# Recognition of a MarR-family regulator: a case study in aromatic and charged contacts

At the centre of this site sits a phenylalanine, an exposed aromatic ring on a helix of the target. The target is a DNA-binding transcriptional regulator of the MarR family from Actinomycetes, and the sequence shown may be only one domain of it. The binder is a minibinder of 82 residues. Structures and binding effects alike were computed by a model, not measured at the bench.

Target sequence: MAETDELVDALAQLSFAVVAALTEVAGRYDMSVVQVRLLGVLRDREPSMSTLGRHLGLDKSSVSGLVDRAQRRGLITRTPSPTDRRSSYVSMTDTGQALATRIAAEFATSIEALTEGLSPDERRLLTTLATRIVSADVH
Starting binder sequence: MERLFPSAKAFREGNELILILRSEDGELVFRFPVRSARDVFFAFLYIKKFFDRNDELAGSGEAYRELYKGFMNIYREVKREE

This is the structural model for those sequences.
């Protein structure tokens, strides 16, 4: 249907633009996009490795490798669970938090530029609609 | 693998999208059928997931920004032919 085709086209092109913006910001700090996403998840929580995998859409080996590389860079730390030594929790270091804050600000600037043509009402509506879409996928 | 791919480009040849990731030591070449603009988007999703799973191989910066702009340009080109 023509309306569905137009929506798919709009969303595909928006996703290209958003990923391009994030890739550029991440590159200023020698980071991959998924490394930036890792820090984003950790800004307000200290998840288990399994919970982190669900948030990132990654299997255990991929999550473990990603976390190991971030830890070697001094951005995060792992803490064994006191009740299960095979479980670990992940949190940001002060260095990681500072980097995440800088990246978030620069990415917000890029998104502001990308959406500059939208009125305040249009920006609010876009936020509402996108949030509704993403929240439906949780279940 | 510990190999970073600092160079990346995507271009169209006939009914295929060709993606080349290049490093000092070699290349990774991906070929995707392109019969509609949706195939370009599926190629983009495949590559994004590939890098999510292999972050140690992912480049970033200008070359990769140009890669994603390249996906957008190819998408638009194919869409106009529809």
């Amino acid at each position: 249907m023509a309306e569905t085709d137009e929506l798919v086209d709009a969303l595909a092109q928006l996703s290209f633009a958003v990923v391009a913006a994030l890739t550029e910001v991440a590159g200023r700090y020698d980071m991959s996009v998924v490394q930036v996403r890792l820090l984003g998840v950790l800004r307000d929580r200290e998840p288990s490795m399994s919970t982190l995998g669900r948030h990132l859409g990654l299997d255990k080996s991929s999550v473990s490798g990603l976390v190991d590389r971030a830890q070697r860079r001094g951005l995060i730390t792992r803490t064994p669970s006191p009740t299960d030594r095979r479980s670990s929790y992940v949190s940001m270091t002060d260095t990681g938090q500072a980097l995440a804050t800088r990246i978030a600000a620069e990415f917000a600037t890029s998104i502001e530029a990308l959406t500059e043509g939208l009125s305040p009402d249009e920006r609010r509506l876009l936020t509402t609609l996108a949030t509704r879409i993403v929240s439906a996928d949780v279940h | 693998m510990e190999r970073l791919f600092p160079s990346a480009k995507a271009f169209r040849e006939g009914n295929e999208l060709i993606l080349i990731l290049r490093s000092e030591d070699g290349e990774l070449v991906f070929r995707f059928p392109v019969r509609s603009a949706r195939d370009v988007f599926f190629a983009f999703l495949y590559i994004k997931k590939f890098f999510d799973r292999n972050d140690e191989l992912a480049g970033s910066g200008e070359a990769y920004r140009e890669l994603y702009k390249g996906f957008m340009n190819i998408y638009r080109e194919v869409k106009r032919e529809e």

The phenylalanine is target F16. In the starting model, five binder residues met it: F41 and F44 from helix 1, and F71, M72 and Y75 from helix 2. Charged pairs lay around this apolar centre. Binder D52 faced target R37, binder D55 and E56 faced target R69, and binder R65 faced target E24. Each variant below was compared with the parent, the best design up to that point.

## Helix 1 against F16 and R37

The first variant carried F44->L + R76->N. In the parent, F44 lay against target S15, F16 and V19, while R76 hydrogen-bonded to target Q13. For the F44->L + R76->N variant, predicted affinity for the target fell far below that of the parent. Neither new side chain could be placed reliably, so the new contacts are unknown. Leucine is smaller than phenylalanine and not aromatic, which may have left F16 poorly covered, but the two substitutions were not separated. The starting design remained the parent.

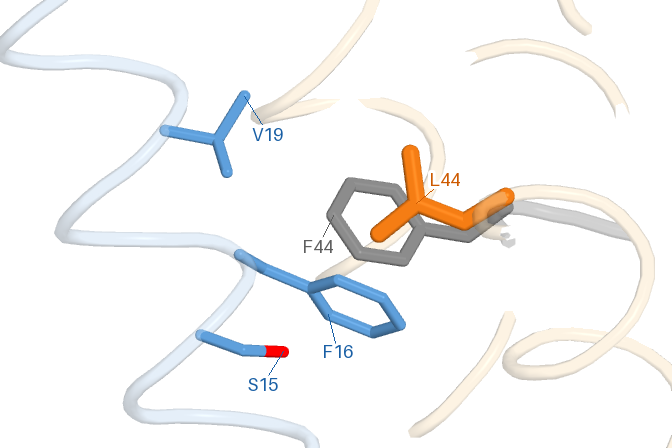
F44->L beside target S15, F16 and V19, with the old side chain in gray, the new one in orange and the target residues in blue. Dashes in these pictures mark polar contacts in a single prediction; the discussion ignores those that don't recur across predictions.

Next came F44->E + R53->K + F71->M. Besides the F44 contacts, this altered R53, which only grazed target L58 and S62, and F71, which rested on F16. With F44->E + R53->K + F71->M, the computed affinity of the binder for the target fell. E44 kept F16 but lost S15 and V19. M71 still met F16, K53 stayed at the margin, and binder Y64 gained target T23. A charged glutamate probably suits an aromatic ring less well than phenylalanine does, though the loss belongs to the group. The parent was unchanged.

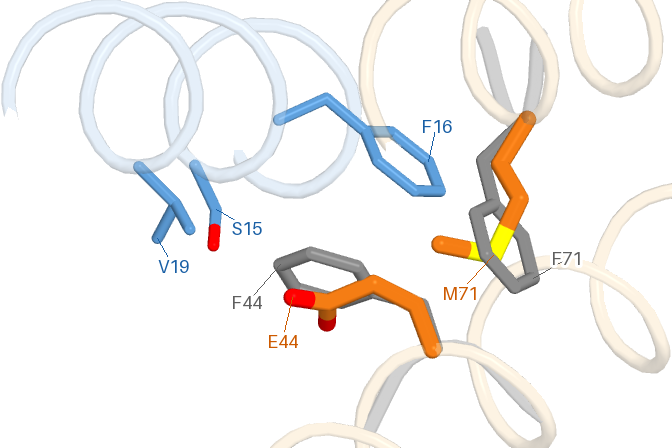
F44->E and F71->M near target S15, F16 and V19.

D52->H was then tried alone. D52 formed a salt bridge with target R37 and lay against target V34. The binder was changed by D52->H, and what followed for predicted binding was a severe impairment. H52 touched V34, L56 and L58, and hydrogen-bonded to R37 and to the backbone of L56. Y64 gained T23, while F71 lost F16. Losing the negative charge opposite R37 may have cost more than the added contacts returned. The starting design was kept.

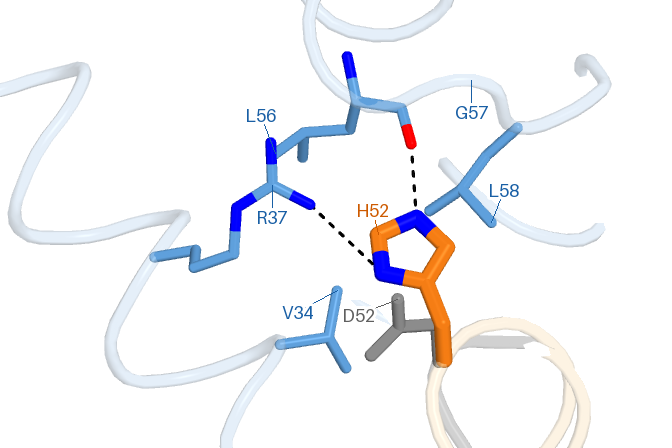
D52->H near target V34, R37, L56, G57 and L58.

## Helix 2 over F16 and Q13

The following variant combined F41->Y + M72->E + K79->E. F41 lay against target A12 and F16, M72 covered F16, and K79 came loosely near target D9. Under F41->Y + M72->E + K79->E, the interface with the target was predicted to become weaker. Y41 kept its contacts and added a hydrogen bond to S15, and E72 still met F16. R38 gained a hydrogen bond to the backbone of D5, but R76 lost Q13. E79 now sat near D9, and two negative charges repel, which may explain part of the loss. The three effects cannot be divided, and the parent stood.

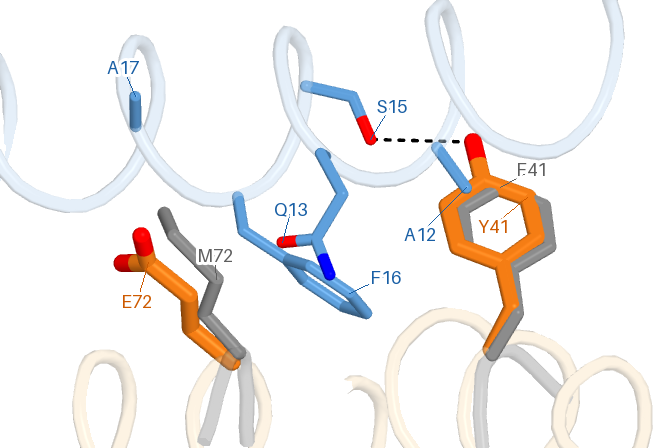
F41->Y and M72->E near target A12, Q13, S15, F16 and A17.

M72->A tested that helix 2 position alone, where methionine rested on F16. In this binder, M72->A was predicted to boost binding. A72 still met F16, and its backbone now hydrogen-bonded to Q13. F41 gained S15 and K48 gained V19, while Y75 lost Q13. The smaller apolar side chain may simply fit better here than methionine. This variant became the new parent.

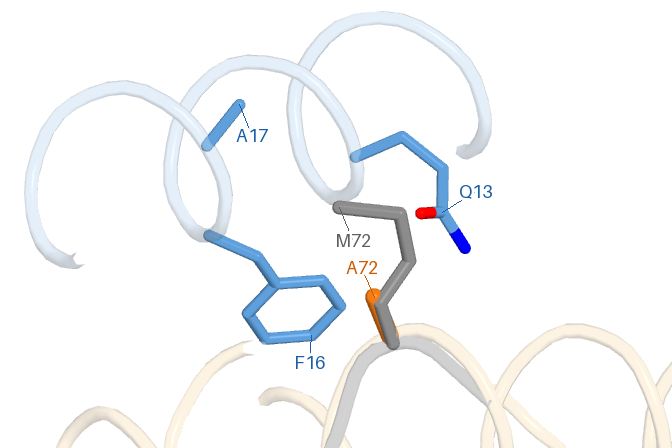
M72->A near target Q13, F16 and A17.

## The acidic turn and the start of helix 2

D52->H + D55->P changed two acids at once. D52 held its salt bridge with R37 and its contact with V34. D55, in the loop after helix 1, lay against target V34 and L66, hydrogen-bonded to target Q35 and formed a salt bridge with target R69. Summary for D52->H + D55->P: a large predicted setback. Neither replacement had a dependable position in the model. Two negative charges facing target arginines were gone, a plausible cause of the loss. The M72->A design remained the parent.

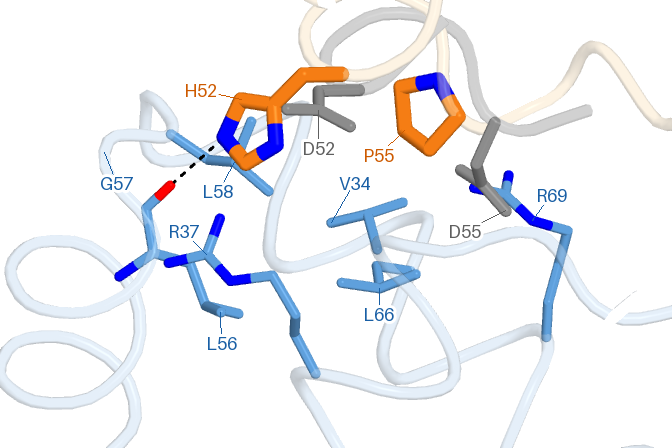
D52->H and D55->P near target V34, R37, L56, G57, L58, L66 and R69.

At the start of helix 2, G61->A replaced a glycine whose backbone hydrogen-bonded to the backbone of target T23. For the G61->A variant, predicted affinity for the target fell relative to the parent. A61 touched target E24, and Y64 gained T23 and G27. The T23 backbone bond disappeared, as did R38's contacts with D5 and V8 and K48's contact with V19. The loss of that backbone bond is the likeliest reason. The substitution was not carried forward.

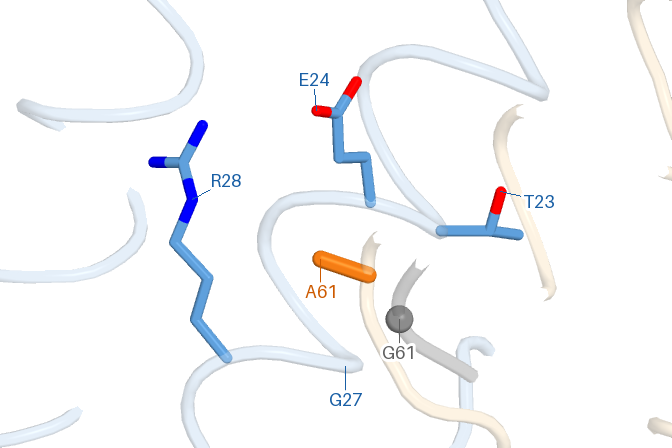
G61->A near target T23, E24, G27 and R28.

D55->P + A58->I joined the loop acid, with its contacts to V34, L66, Q35 and R69, to a strand residue that only skirted target S32. With D55->P + A58->I, the affinity of the binder for the target was predicted to fall steeply. P55 kept only loose proximity to S32, Q35 and R69, and I58 stayed loosely near M31 and S32. F41 and F44 both lost S15, and S60 lost a hydrogen bond to the backbone of M31. Proline cannot replace aspartate's charge opposite R69, but this pair alone does not show what I58 did. The parent stayed as it was.

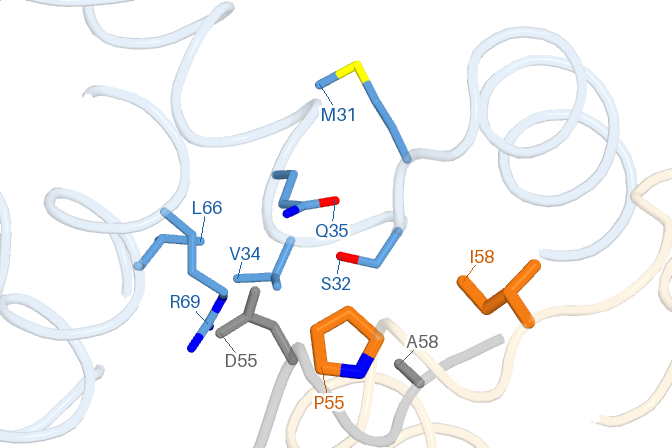
D55->P and A58->I near target M31, S32, V34, Q35, L66 and R69.

D52->F returned to the residue that paired with R37 and touched V34. The binder was changed by D52->F, and the expected consequence for binding was a marked impairment. F52 had no trustworthy placement, so its contacts cannot be described. An uncharged aromatic ring cannot form the salt bridge that aspartate made with R37, which may account for the drop. D52 was retained.

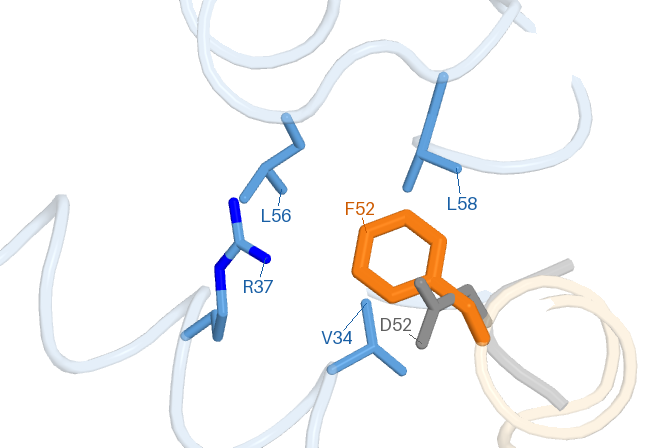
D52->F near target V34, R37, L56 and L58.

D55->P then appeared alone, at the residue that met V34, L66, Q35 and R69. Under D55->P, the modelled interface with the target became much weaker. P55 came only loosely near V34. F41 lost S15, K48 lost V19, and E56 lost its contact with R69, although its salt bridge there was not listed as lost. With no partner substitution to share the blame, the missing negative charge opposite R69 is a reasonable explanation. D55 stayed in the parent.

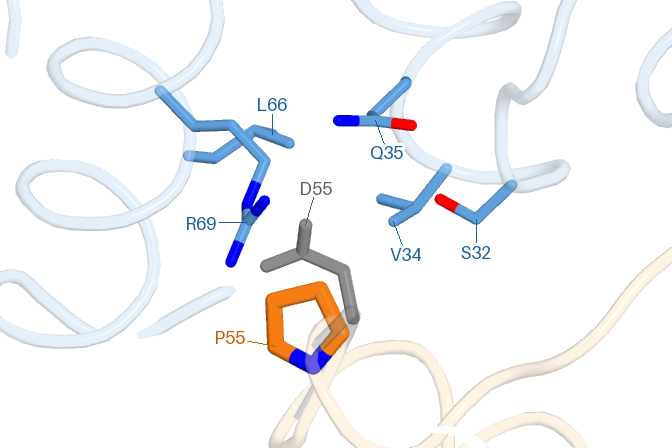
D55->P near target S32, V34, Q35, L66 and R69.

## The N-terminus and the edge of strand 5

E2->Q altered a residue near the N-terminus that had no steady contact with the target. In this binder, E2->Q was predicted to reduce binding. Yet Q2 hydrogen-bonded to the backbone of D30 and to Q35. D55 gained a backbone hydrogen bond to Q35 and a packing contact with it, and Y64 gained T23. R38 lost V8, K48 lost V19, and S60 lost the backbone of M31. The contacts do not settle the matter, though removing a negative charge near target arginines may have hurt. E2 remained.

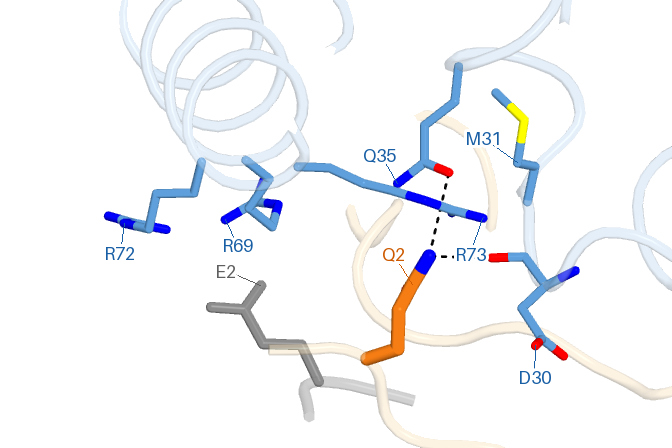
E2->Q near target D30, M31, Q35, R69, R72 and R73.

D52->H + G59->L + Y64->A brought three positions together: D52, paired with R37; G59, without steady target contact; and Y64, loosely near T23. Summary for D52->H + G59->L + Y64->A: a predicted improvement. H52 met V34 and L58, and hydrogen-bonded to the backbone of L56. L59 and A64 both touched T23, and the backbone of D55 gained hydrogen bonds to S32 and Q35. R38 lost D5 and V8, and K48 no longer sat near the like-charged R37. The new apolar contacts at T23 may have outweighed the lost D52 salt bridge, but credit belongs to the group. All three substitutions entered the new parent.

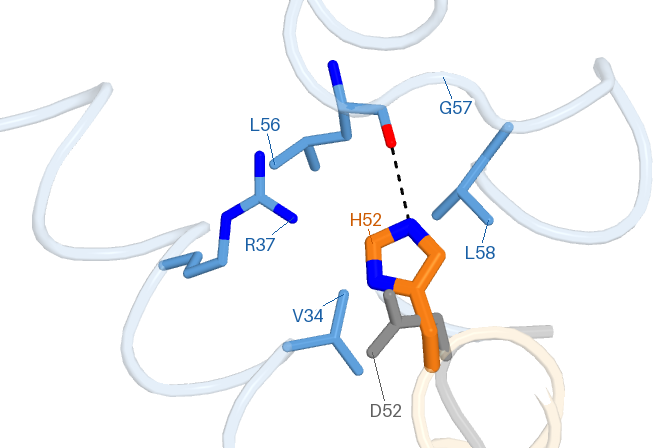
D52->H near target V34, R37, L56, G57 and L58.

## Helix 2 revisited

F71->M + A72->N changed two neighbours on F16; A72 also held Q13 through its backbone. For the F71->M + A72->N variant, affinity for the target was predicted to drop far below that of the parent. M71 only brushed F16. N72 kept F16 but lost the backbone bond to Q13, while Y75 gained contact with Q13. A polar amide and a non-aromatic side chain probably suit F16 less well, though neither was tested alone. The parent was unchanged.

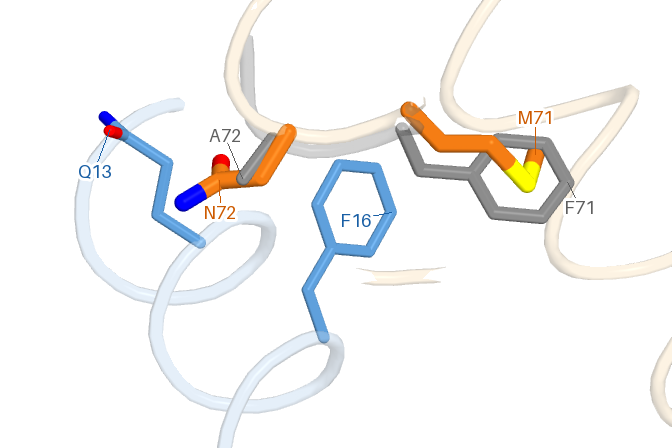
F71->M and A72->N near target Q13 and F16.

Y75->F removed one hydroxyl group from a residue that hydrogen-bonded to D9 and lay against D9, A12 and F16. With Y75->F, the computed affinity of the binder for the target fell heavily. F75 kept those packing contacts and added Q13, but the hydrogen bond to D9 was gone, and F71 lost F16. The missing polar group is the simplest explanation. Y75 was kept.

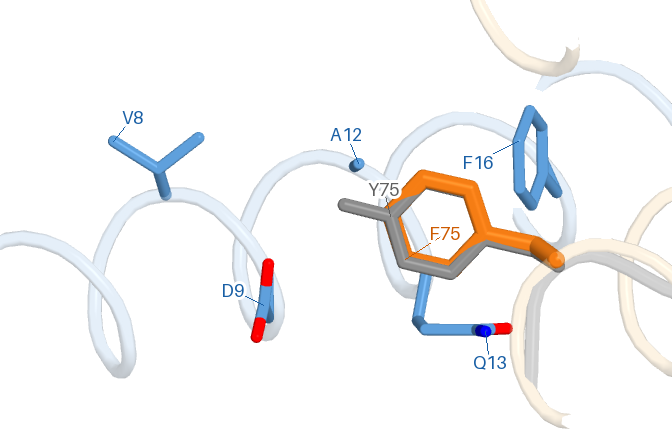
Y75->F near target V8, D9, A12, Q13 and F16.

## Strand 5 and position 52

L57->G shortened a strand residue that merely approached S32. The binder was changed by L57->G, and the predicted result was a severe impairment. G57 remained just as loosely near S32, and D55 gained contact with Q35. The contacts therefore do not explain the loss. Glycine removes a whole hydrophobic side chain, so the effect may lie within the binder itself. L57 stayed.

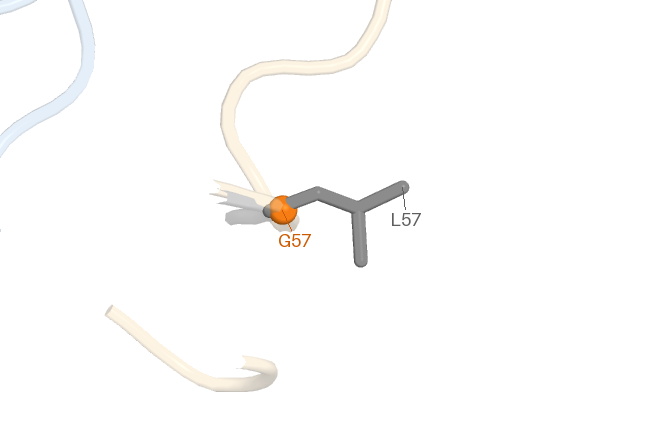
L57->G, with no target residue close enough to be drawn.

H52->V + Y75->N altered H52, which met V34, L58 and the backbone of L56, and Y75, which met D9, A12 and F16. Under H52->V + Y75->N, the interface with the target was predicted to become far weaker. Neither new residue could be located with confidence. Valine's side chain cannot hydrogen-bond to the L56 backbone, and asparagine lacks tyrosine's ring, so either change could have contributed. Both original residues were retained.

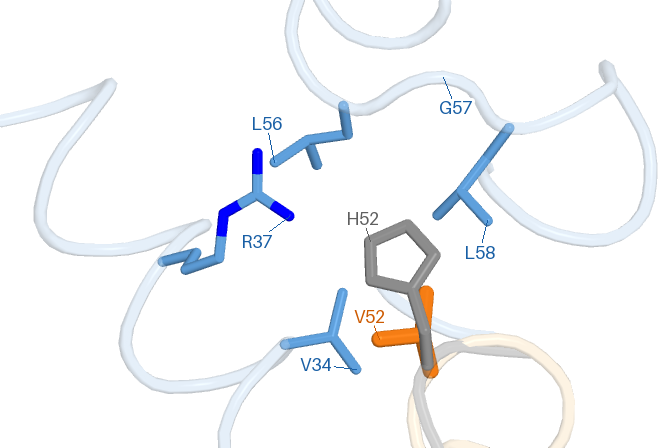
H52->V laid onto the earlier design's pose, near target V34, R37, L56, G57 and L58.

A58->I + G61->A paired two positions already seen. In this parent, A58 was loosely near M31 and S32, and G61 only neared E24 and G27, no longer holding the T23 backbone bond. In this binder, A58->I + G61->A was predicted to boost binding. I58 rested on D30 and M31, A61 touched E24, and E2 gained a hydrogen bond to Q35. The larger apolar side chain at position 58 probably helped, although the pair was not separated. Both substitutions passed into the new parent.

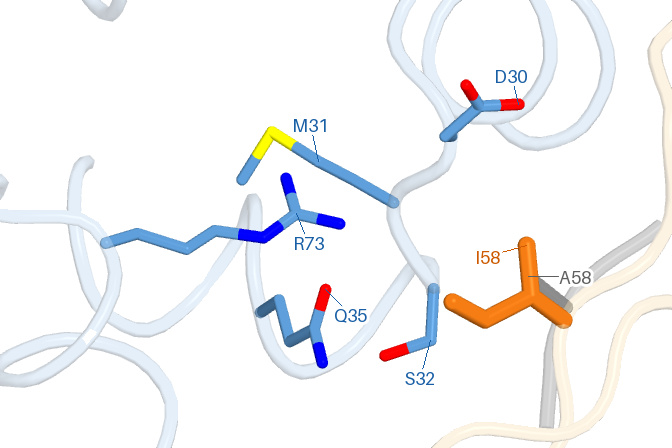
A58->I near target D30, M31, S32, Q35 and R73.

## Three polar positions together

K48->N + D55->P + R65->K changed K48, which lay against V19; D55, with its contacts to S32, V34, Q35, L66 and R69; and R65, which packed against E24 and formed a salt bridge with it. Summary for K48->N + D55->P + R65->K: a predicted setback. N48 only skimmed V19. P55 kept V34, L66 and a backbone hydrogen bond to S32, but lost Q35 and R69. K65 still touched E24 without the salt bridge. Y75 gained Q13, while E56 lost its salt bridge with R69, F71 lost F16, and A72 lost its backbone bond to Q13. The loss of charge pairing is a likely contributor, but the shares are unknown. The parent was retained.

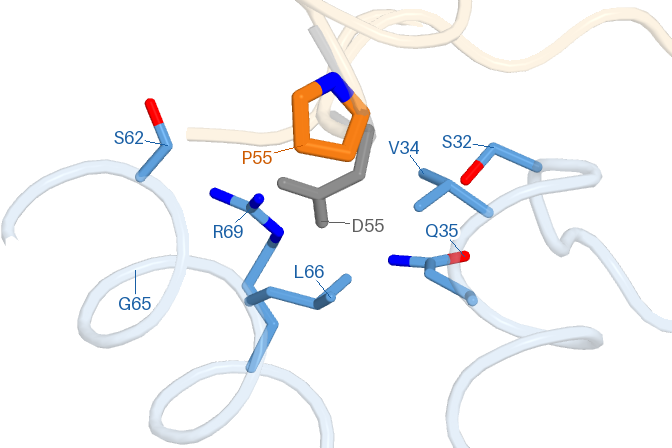
D55->P near target S32, V34, Q35, S62, G65, L66 and R69.

## The finished interface

The best design was therefore the starting binder with M72->A, D52->H, G59->L, Y64->A, A58->I and G61->A. Its predicted binding was far stronger than that of the start. In its model, E2 also formed a salt bridge with R73, and K79 formed one with D9.

Final binder sequence: MERLFPSAKAFREGNELILILRSEDGELVFRFPVRSARDVFFAFLYIKKFFHRNDELILSAEAARELYKGFANIYREVKREE

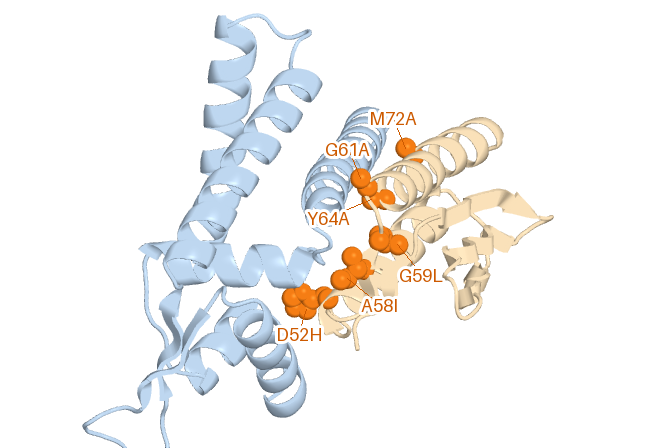
The whole final complex, with the target in pale blue, the binder in pale orange and the side chains that differ from the start as orange spheres.

## What this target wants from a binder

The predictions favor an apolar, largely aromatic surface over target F16, built from F41, F44, F71 and Y75. The evidence is firmest for Y75, where losing the hydroxyl alone was costly: this position wants a ring and a polar group that reaches D9. Changes at F41, F44 and F71 appeared only in weaker groups, so keeping phenylalanine there is prudent rather than proven. Position 72 favors small, apolar alanine over methionine; glutamate and asparagine appeared there only in losing combinations.

Opposite R69, the predictions favor an acid at position 55. Proline lowered predicted binding alone and in every combination tried. Glutamate is preferred to glutamine at position 2, and leucine to glycine at position 57, although the contacts do not fully explain either preference.

Other positions depend on their surroundings. At position 52, histidine and phenylalanine each weakened the predicted binding of early designs when tried alone, yet histidine was accepted alongside L59 and A64. At position 61, alanine lowered the prediction for one parent but was accepted with I58 in a later one. Apolar side chains near T23 and the D30–M31 loop look favorable, with credit still shared. Arginine at position 65 and lysine at position 79 match the acids E24 and D9, and the predictions favor leaving them alone. What to avoid is uncompensated loss of charge opposite the target's arginines, and like charges brought together. Nor should a gained contact be taken as a sign of better predicted binding, since several variants gained contacts and still fell behind.